# Designing a minibinder against an ABC transporter domain-containing protein

The target is an ABC transporter domain-containing protein.

Target sequence: MNALEVQGLEVAYGAVRALKGVNLSVGQGEVITLLGANGAGKSTTLRAISGLVRPRAGSITYRGEALTRLSPAQIVRRGIAHCPEGRRVFAGLSVQDNLLLGASGRRDPEIGLDIQRMFTLFPILAERRNQAAGTLSGGEQQMLALARALMSRPTLLLLDEPSLGLAPLVVRSIFATLKELKAAGSTILLVEQNVKLALELADRAYVLRTGQVVLEGKAEELRDDARVARAYLGGAA

Starting binder sequence: MSEEEKREQFREAIVNLIDIILLLLKIIEKVIKGDDKEKIKRDVEELSGRIEVFKAQFKMVFGMNPEEMLKILR

Here is the predicted structure of the unmutated complex.
Amino acid sequence: MNALEVQGLEVAYGAVRALKGVNLSVGQGEVITLLGANGAGKSTTLRAISGLVRPRAGSITYRGEALTRLSPAQIVRRGIAHCPEGRRVFAGLSVQDNLLLGASGRRDPEIGLDIQRMFTLFPILAERRNQAAGTLSGGEQQMLALARALMSRPTLLLLDEPSLGLAPLVVRSIFATLKELKAAGSTILLVEQNVKLALELADRAYVLRTGQVVLEGKAEELRDDARVARAYLGGAA
Amino acid sequence: MSEEEKREQFREAIVNLIDIILLLLKIIEKVIKGDDKEKIKRDVEELSGRIEVFKAQFKMVFGMNPEEMLKILR
């Protein structure tokens, strides 16, 4: 059963058509990667799902409910968390305060328990729990941003290039954590440029080029498919 | 952080504070009535977590914890 369904999604910024009728779906407990070069429409797709950009046409349905008329706050309350590119942390606040802010909408007894779960997933955050987030390395800030998103207990996690600009060891650590989330049954839509790692993690993939899906399929079938590389370079799919 | 994001966090902090007060009153009623101790414990755990969230929200909006602010205002 699909948790998220995007059908005929069109987004324009003035005369520029950023998305030209995108179709994709994410099943409950499924990890989907959306691949493509910069400018292919990957981040725009996540922004439309999060309510940050209003589509010109098409529909976005989450668990049977249309999202296209909802505000970003209403979408977050439905359990969709968006971890944007760029390590968005509250730099002047401690690591622990950043995590607590991820729980701002929660009304349950397990906020403290979930902070401990984040420290288990990311031991470096436990070591630095009282440290100002702005003094963390870029990789540590990315781990914190992901952990803060998880503090909302999302039912769908949208990740925008979580490995971008990070050292290989840090990238491996982030993907190992995503593997744990997948094994725990998390529903994830991952935007990445790192094709190999993304396809090793994902169940299925979509490849975007110039606002359109040009390839899709099981990740295992796409891993060595030469058409994936061609889609990045503007070649025929 | 944008001014709109700060304004949203301020609103969320006020909502949270009101909910903290209402939850505390609910806990007091349950204690007076002799309600199930495990249910009361869960409510107290929720209250504790929400208080910690409120303190983080307060620092994000005002740049200081509530205790520091009270010293300035008094």

Structures and binding changes alike are computed predictions, not laboratory measurements.

## Design 1

What does K30R+N65S do, when neither the binder's K30 in helix 1 nor its N65 in a loop steadily touches the target?

It greatly underperforms in silico against the parent sequence, meaning the best design so far, here the starting binder. The variant cannot be placed reliably on the target, and the contacts do not explain why.

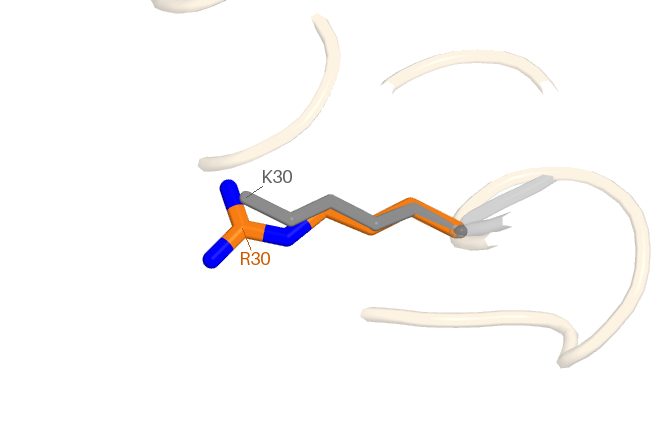
K30R is overlaid on the parent's pose, old side chain gray and new orange; target residues, blue in close-ups, are too distant to appear. Each close-up shows one of several predicted models, with close polar atoms joined by dashes; the text follows the consensus of the predictions, so the two can differ.

## Design 2

On binder helix 2, R42 grazes target P109, E45 rests against it, and R50 lies along target R107 while hydrogen-bonding to the R106 backbone. Binder E12 has no steady partner. How does E12R+R42N+E45F+R50K fare?

Predicted binding is far weaker, with no dependable pose. The added net positive charge may be unwelcome near the target's arginine-bearing loop.

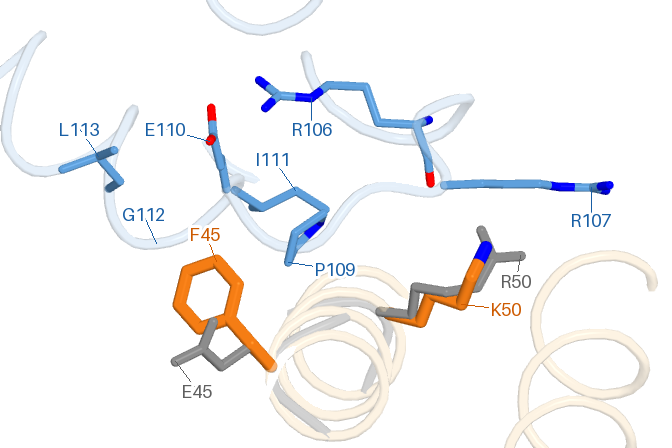
R50K and E45F are overlaid on the parent's pose near target R106, R107 and P109.

## Design 3

What about M1W+G49M+R50L+Q57A? The binder's M1 is free, while its G49 brushes target I111, R50 holds target R106 and R107, and Q57 meets target L101.

This design is predicted to bind much more weakly. W1 reaches target F90 and M49 packs against target I111, but L50 keeps only the contact with target R107, and A57 scarcely reaches target L101. Binder E45 and V53 also lose target P109 and A103, respectively. The new hydrophobic contacts apparently cannot offset these losses.

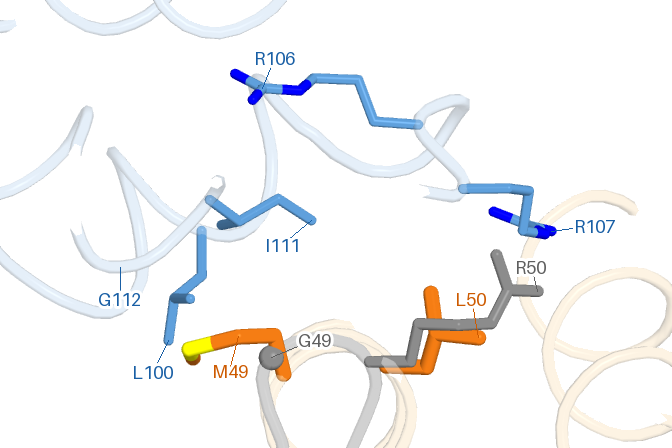
R50L and G49M appear with target L100, R106, R107 and I111.

## Design 4

Binder V53 nestles among target L100, A103, S104 and I111, and binder R50 sits beside the like-charged target R107. Does R50D+V53H help?

The pair is predicted to impair binding severely, leaving no trustworthy pose. Aspartate could complement the target's charge, but a polar histidine ring may fit poorly in valine's largely hydrophobic niche.

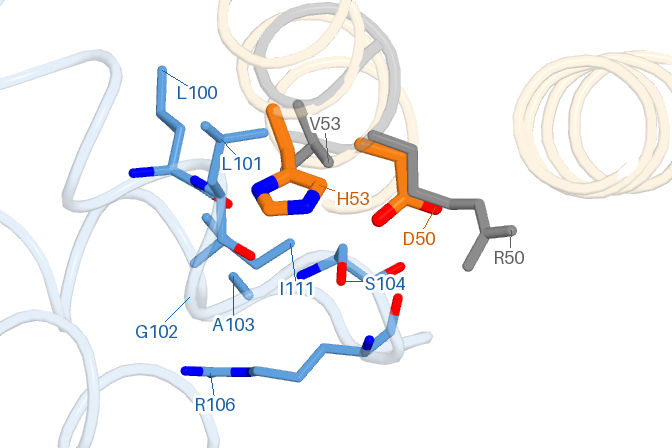
V53H and R50D are laid onto the parent's pose beside target L100, A103, S104, R106 and I111.

## Design 5

What follows from R50Q+K59N, which changes the binder's contact with target R106 and R107 along with the helix 2 lysine that forms a salt bridge to target D97?

Much weaker binding is predicted, and the placement is uncertain. Short, neutral asparagine cannot keep the salt bridge, a plausible cause, although the mutations are not separated.

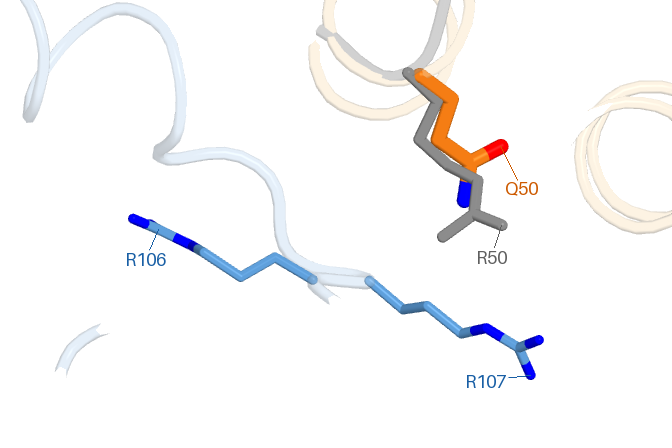
R50Q is superimposed on the parent's pose near target R106 and R107.

## Design 6

Binder R42 skims target P109, and binder R50 engages target R106 and R107. Can aromatic rings take their places, as in R42F+R50W?

The design underperforms badly in silico and yields no convincing complex. Rigid rings may adapt to this target loop less readily than flexible, polar side chains.

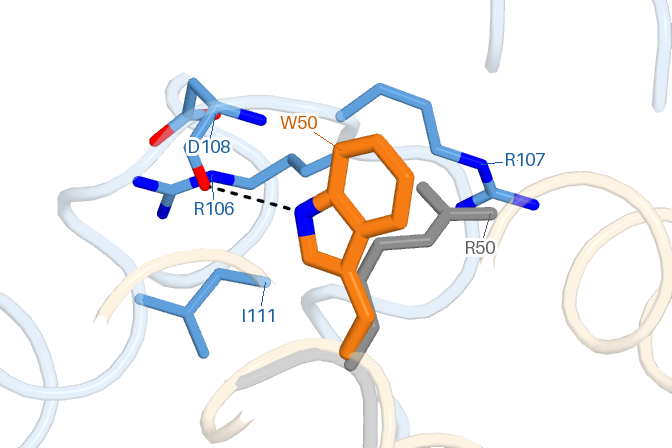
R50W is shown with target R106, R107, D108 and I111.

## Design 7

Along binder helix 2, E46 contacts target R107 through P109, A56 and Q57 share target L101, and A56 and K59 meet target D97. What happens with E46K+A56Y+Q57E+K59H?

Predicted binding becomes far weaker, and new contacts cannot be assigned. Tyrosine may overcrowd alanine's space, while histidine, usually uncharged, is probably a poor partner for target D97.

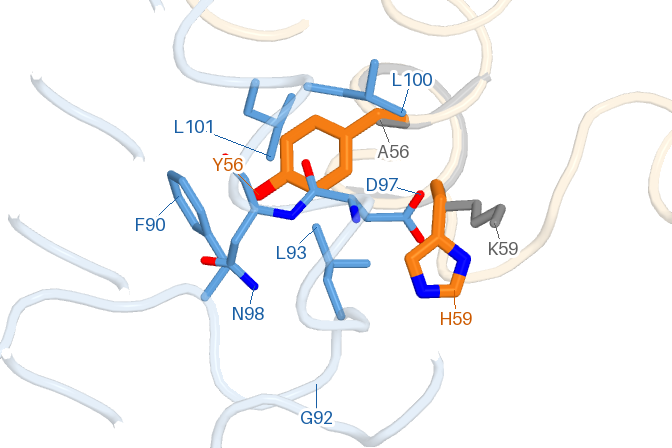
A56Y and K59H are overlaid on the parent's pose among target F90, L93, D97 and L101.

## Design 8

And E46K+K59G, which replaces just the binder glutamate lying against target R107 through P109 and the lysine paired with target D97?

It too is predicted to bind far more weakly, without a reliable pose. K46 may repel target R107, while glycine forfeits the salt bridge and could loosen the helix.

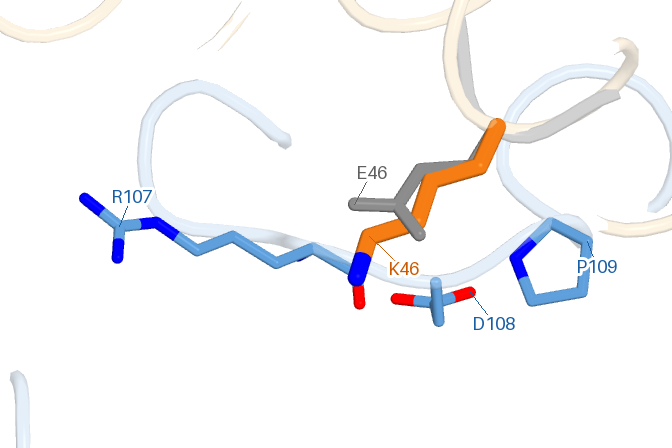
E46K is laid onto the parent's pose beside target R107, D108 and P109.

## Design 9

Binder E45 touches target P109, and binder E46 spans target R107, D108 and P109. What if E45N+E46Q turns both acids into amides?

Predicted binding is essentially unchanged, so the starting binder remains the parent sequence. Both residues keep their packing, and Q46 adds a hydrogen bond to the backbone of target R107. This suggests that fit matters more here than negative charge.

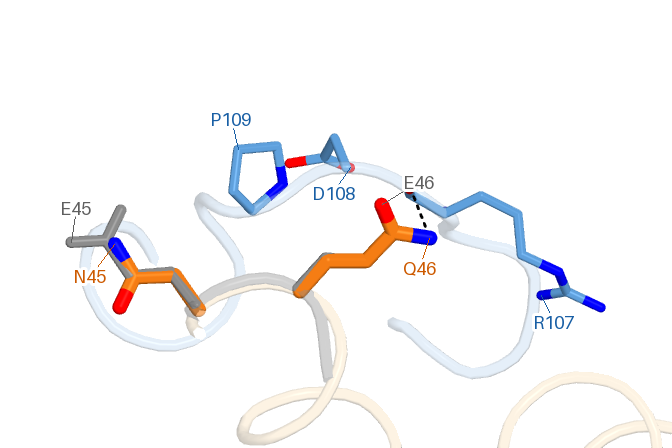
E46Q and E45N appear with target R107, D108 and P109.

## Design 10

How does E46H+R50Q+V53W+A56H compare? Binder E46 and R50 flank target R107, while binder V53 and A56 press against the target helix carrying L100 and L101.

It greatly underperforms in silico, with no credible placement. Small side chains at binder positions 53 and 56 probably let the helices approach closely, and large rings could hold them apart.

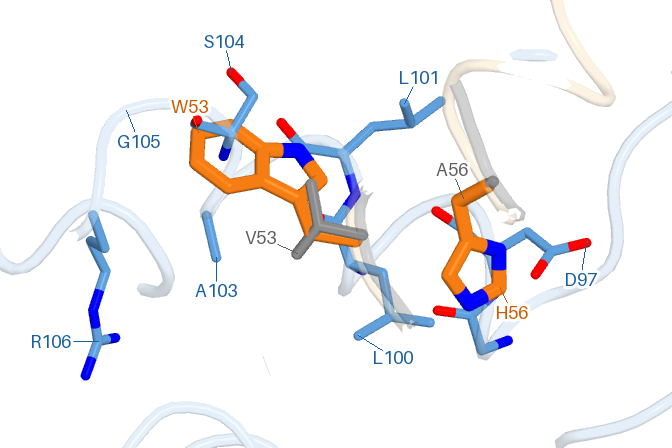
V53W and A56H are superimposed on the parent's pose near target D97, L100, L101, A103 and S104.

## Design 11

Tryptophan often stacks against proline. What does R42W+E46W achieve, given that binder R42 grazes target P109 and binder E46 lies against target R107 through P109?

It is predicted to impair binding sharply. No dependable pose emerges to show any stacking, and the rings may simply be too bulky beside this loop.

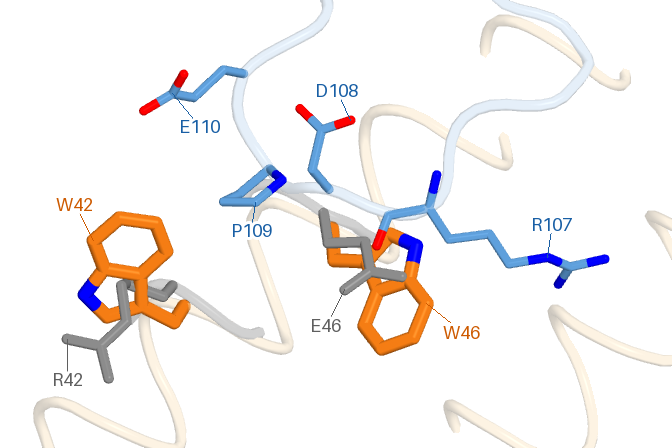
E46W and R42W are shown with target R107, D108, P109 and E110.

## Design 12

D19, on binder helix 1, forms a salt bridge with target R107, and binder A56 sits against target D97 and L101. What comes of lengthening both with D19E+A56R?

The result is much weaker predicted binding and an unresolved pose. Arginine could in principle pair with target D97, but may lack room. Glutamate keeps the charge, yet could misalign the bridge.

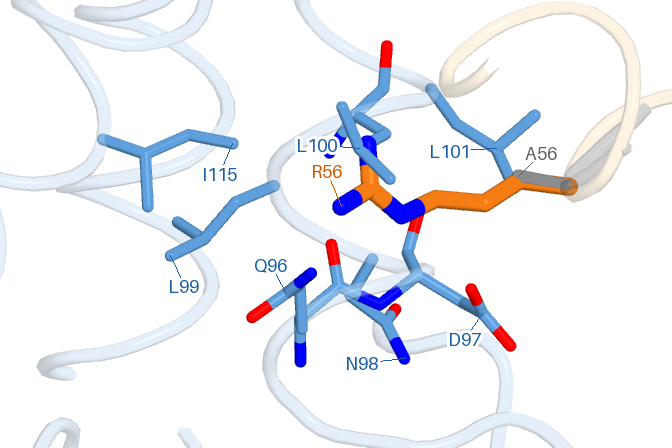
A56R is overlaid on the parent's pose among target D97, L100 and L101.

## Design 13

Binder E45 rests on target P109, and binder K59 pairs with target D97. Is E45L+K59H a useful exchange?

This variant is predicted to bind far more weakly, and its position is uncertain. Since binder position 45 gives up its charge harmlessly in design 9, suspicion falls on losing the lysine, though leucine may contribute.

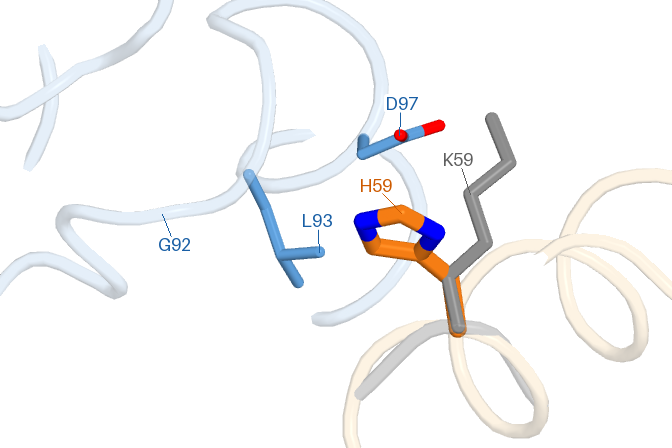
K59H is laid onto the parent's pose near target G92, L93 and D97.

## Design 14

Q9 on binder helix 1 has no steady contact, and E52 on helix 2 leans against target L100. Where does Q9Y+E52M lead?

It is predicted to bind far more tightly and becomes the parent sequence. Y9 now packs against target F90, M52 keeps the contact with target L100, and binder Q57 gains a hydrogen bond to target S104. Tyrosine likely extends the interface through aromatic packing, and methionine should suit a leucine better than a charged glutamate does. Neither mutation can be credited alone.

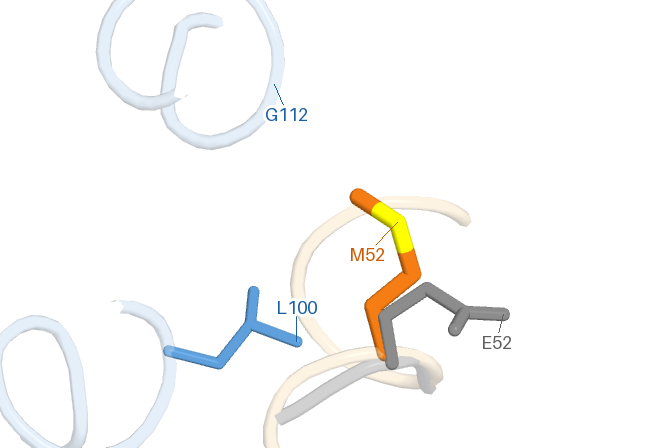
E52M appears with target L100 and G112.

## Design 15

In the new parent sequence, V15 brushes target R107, E46 and R50 lie against that arginine's loop, and M60 covers target F90, L93 and L101. What does V15I+E46Q+R50Q+M60L do?

It outperforms the parent sequence in silico, and all four mutations are carried forward. Q46 hydrogen-bonds to the backbone of target R107, Q50 still packs against that residue, and I15 still only brushes it. L60 retains methionine's partners. Binder N16 gains contact with target R107, while binder A56 loses one with target L100.

Relief of repulsion between binder R50 and target R107 may contribute. Yet R50Q also occurs in designs 5 and 10, and E46Q in design 9, without a gain, so the accompanying mutations seem to matter.

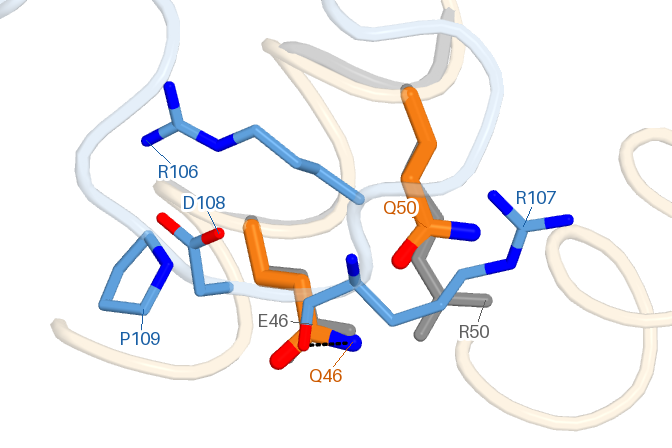
E46Q and R50Q are shown with target R106, R107, D108 and P109.

## Design 16

Binder D19 and K59 form salt bridges with target R107 and D97, respectively. Binder Q50 also touches target R107, and binder A56 meets target D97 and L101. How does D19S+Q50V+A56T+K59Y turn out?

Predicted binding is much weaker, with no reliable complex. Removing the charged partners from both bridges is a likely cause, and beta-branched valine and threonine may also destabilize helix 2.

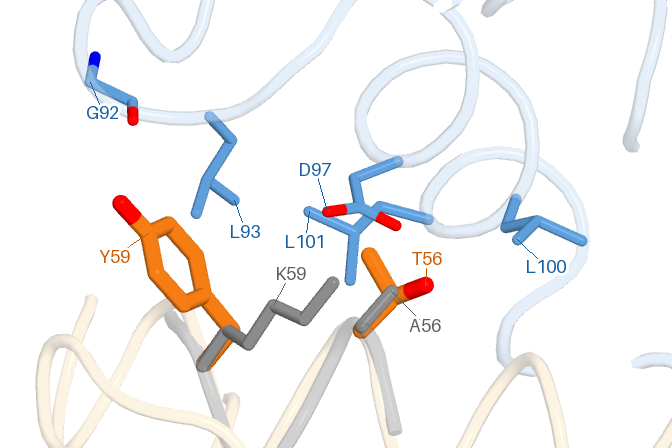
A56T and K59Y are overlaid on the parent's pose near target L93, D97, L100 and L101.

## Design 17

On binder helix 1, E12 just reaches target S104, and N16 rests against target R107. What is the effect of E12S+N16W?

The design underperforms by a wide margin in silico. W16 spreads across target S104 through R107, S12 has no steady contact, and binder D19 stops packing against target R107. Tryptophan may disturb the arrangement around that arginine, even while touching more of the loop.

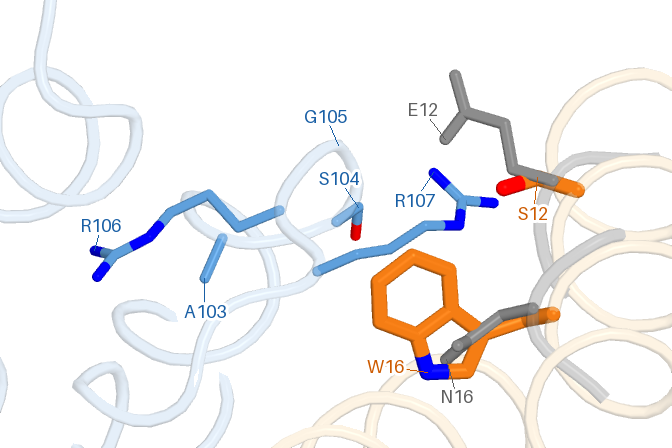
N16W and E12S appear with target S104, G105, R106 and R107.

## Design 18

Binder E12 and I15 lightly touch target S104 and R107, respectively. Binder V53 sits among target L100, A103 and I111, and binder Q57 meets target L101 and hydrogen-bonds to S104. What does E12Y+I15Q+V53K+Q57M bring?

The set is predicted to impair binding greatly and is not kept. Y12 packs against target S104 and G105, Q15 meets target R107, and K53 adds hydrogen bonds to the target backbone at A103 and R106. Binder E8 and Y9 gain contacts too. However, M57 loses glutamine's hydrogen bond, and binder N16, D19 and E45 lose packing against the target loop. Burying lysine's charge may cost more than the new contacts repay.

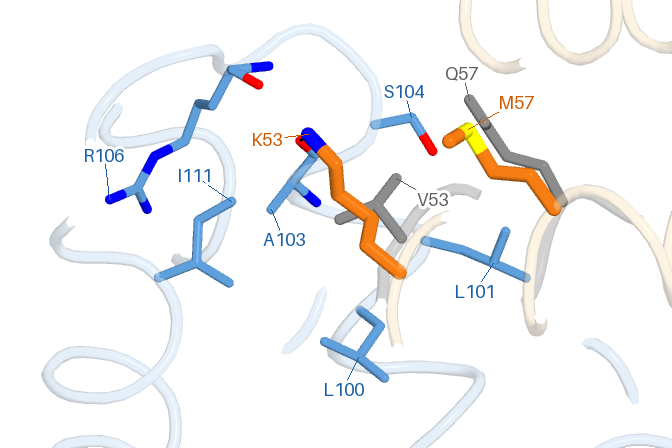
V53K and Q57M are shown with target L100, L101, A103, S104, R106 and I111.

## What the target wants from a binder

The best design overall is design 15, which carries Q9Y+V15I+E46Q+R50Q+E52M+M60L and is predicted to bind far more tightly than the starting binder.

Final binder sequence: MSEEEKREYFREAIINLIDIILLLLKIIEKVIKGDDKEKIKRDVEQLSGQIMVFKAQFKLVFGMNPEEMLKILR

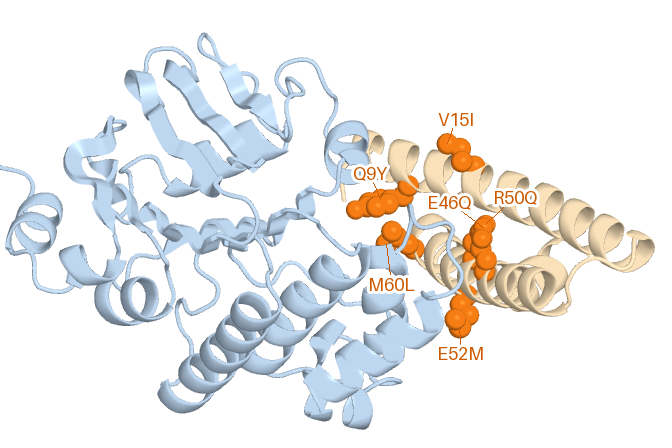
The whole final complex shows the target in pale blue and the binder in pale orange, with side chains changed from the start as orange spheres.

The predictions favor covering the target's hydrophobic patch, formed by F90, L93, L100 and L101, with an aromatic residue at binder position 9 and nonpolar side chains at 52 and 60. In the middle of helix 2, they favor the binder's small V53 and A56, with Q57 hydrogen-bonding to target S104.

Around target R107, they favor polar side chains of moderate size: binder D19 for the salt bridge, and neutral amides at 16, 46 and 50. Binder position 45 meets target P109 as either an acid or an amide, while binder K59 supplies a positive partner for target D97.

The predictions disfavor designs that put bulk or charge at binder positions 53 or 56, place large rings at 16, 46 or 50, put lysine at 46, or replace K59. Because every mutation is tested alongside others, these preferences remain inferences from combinations.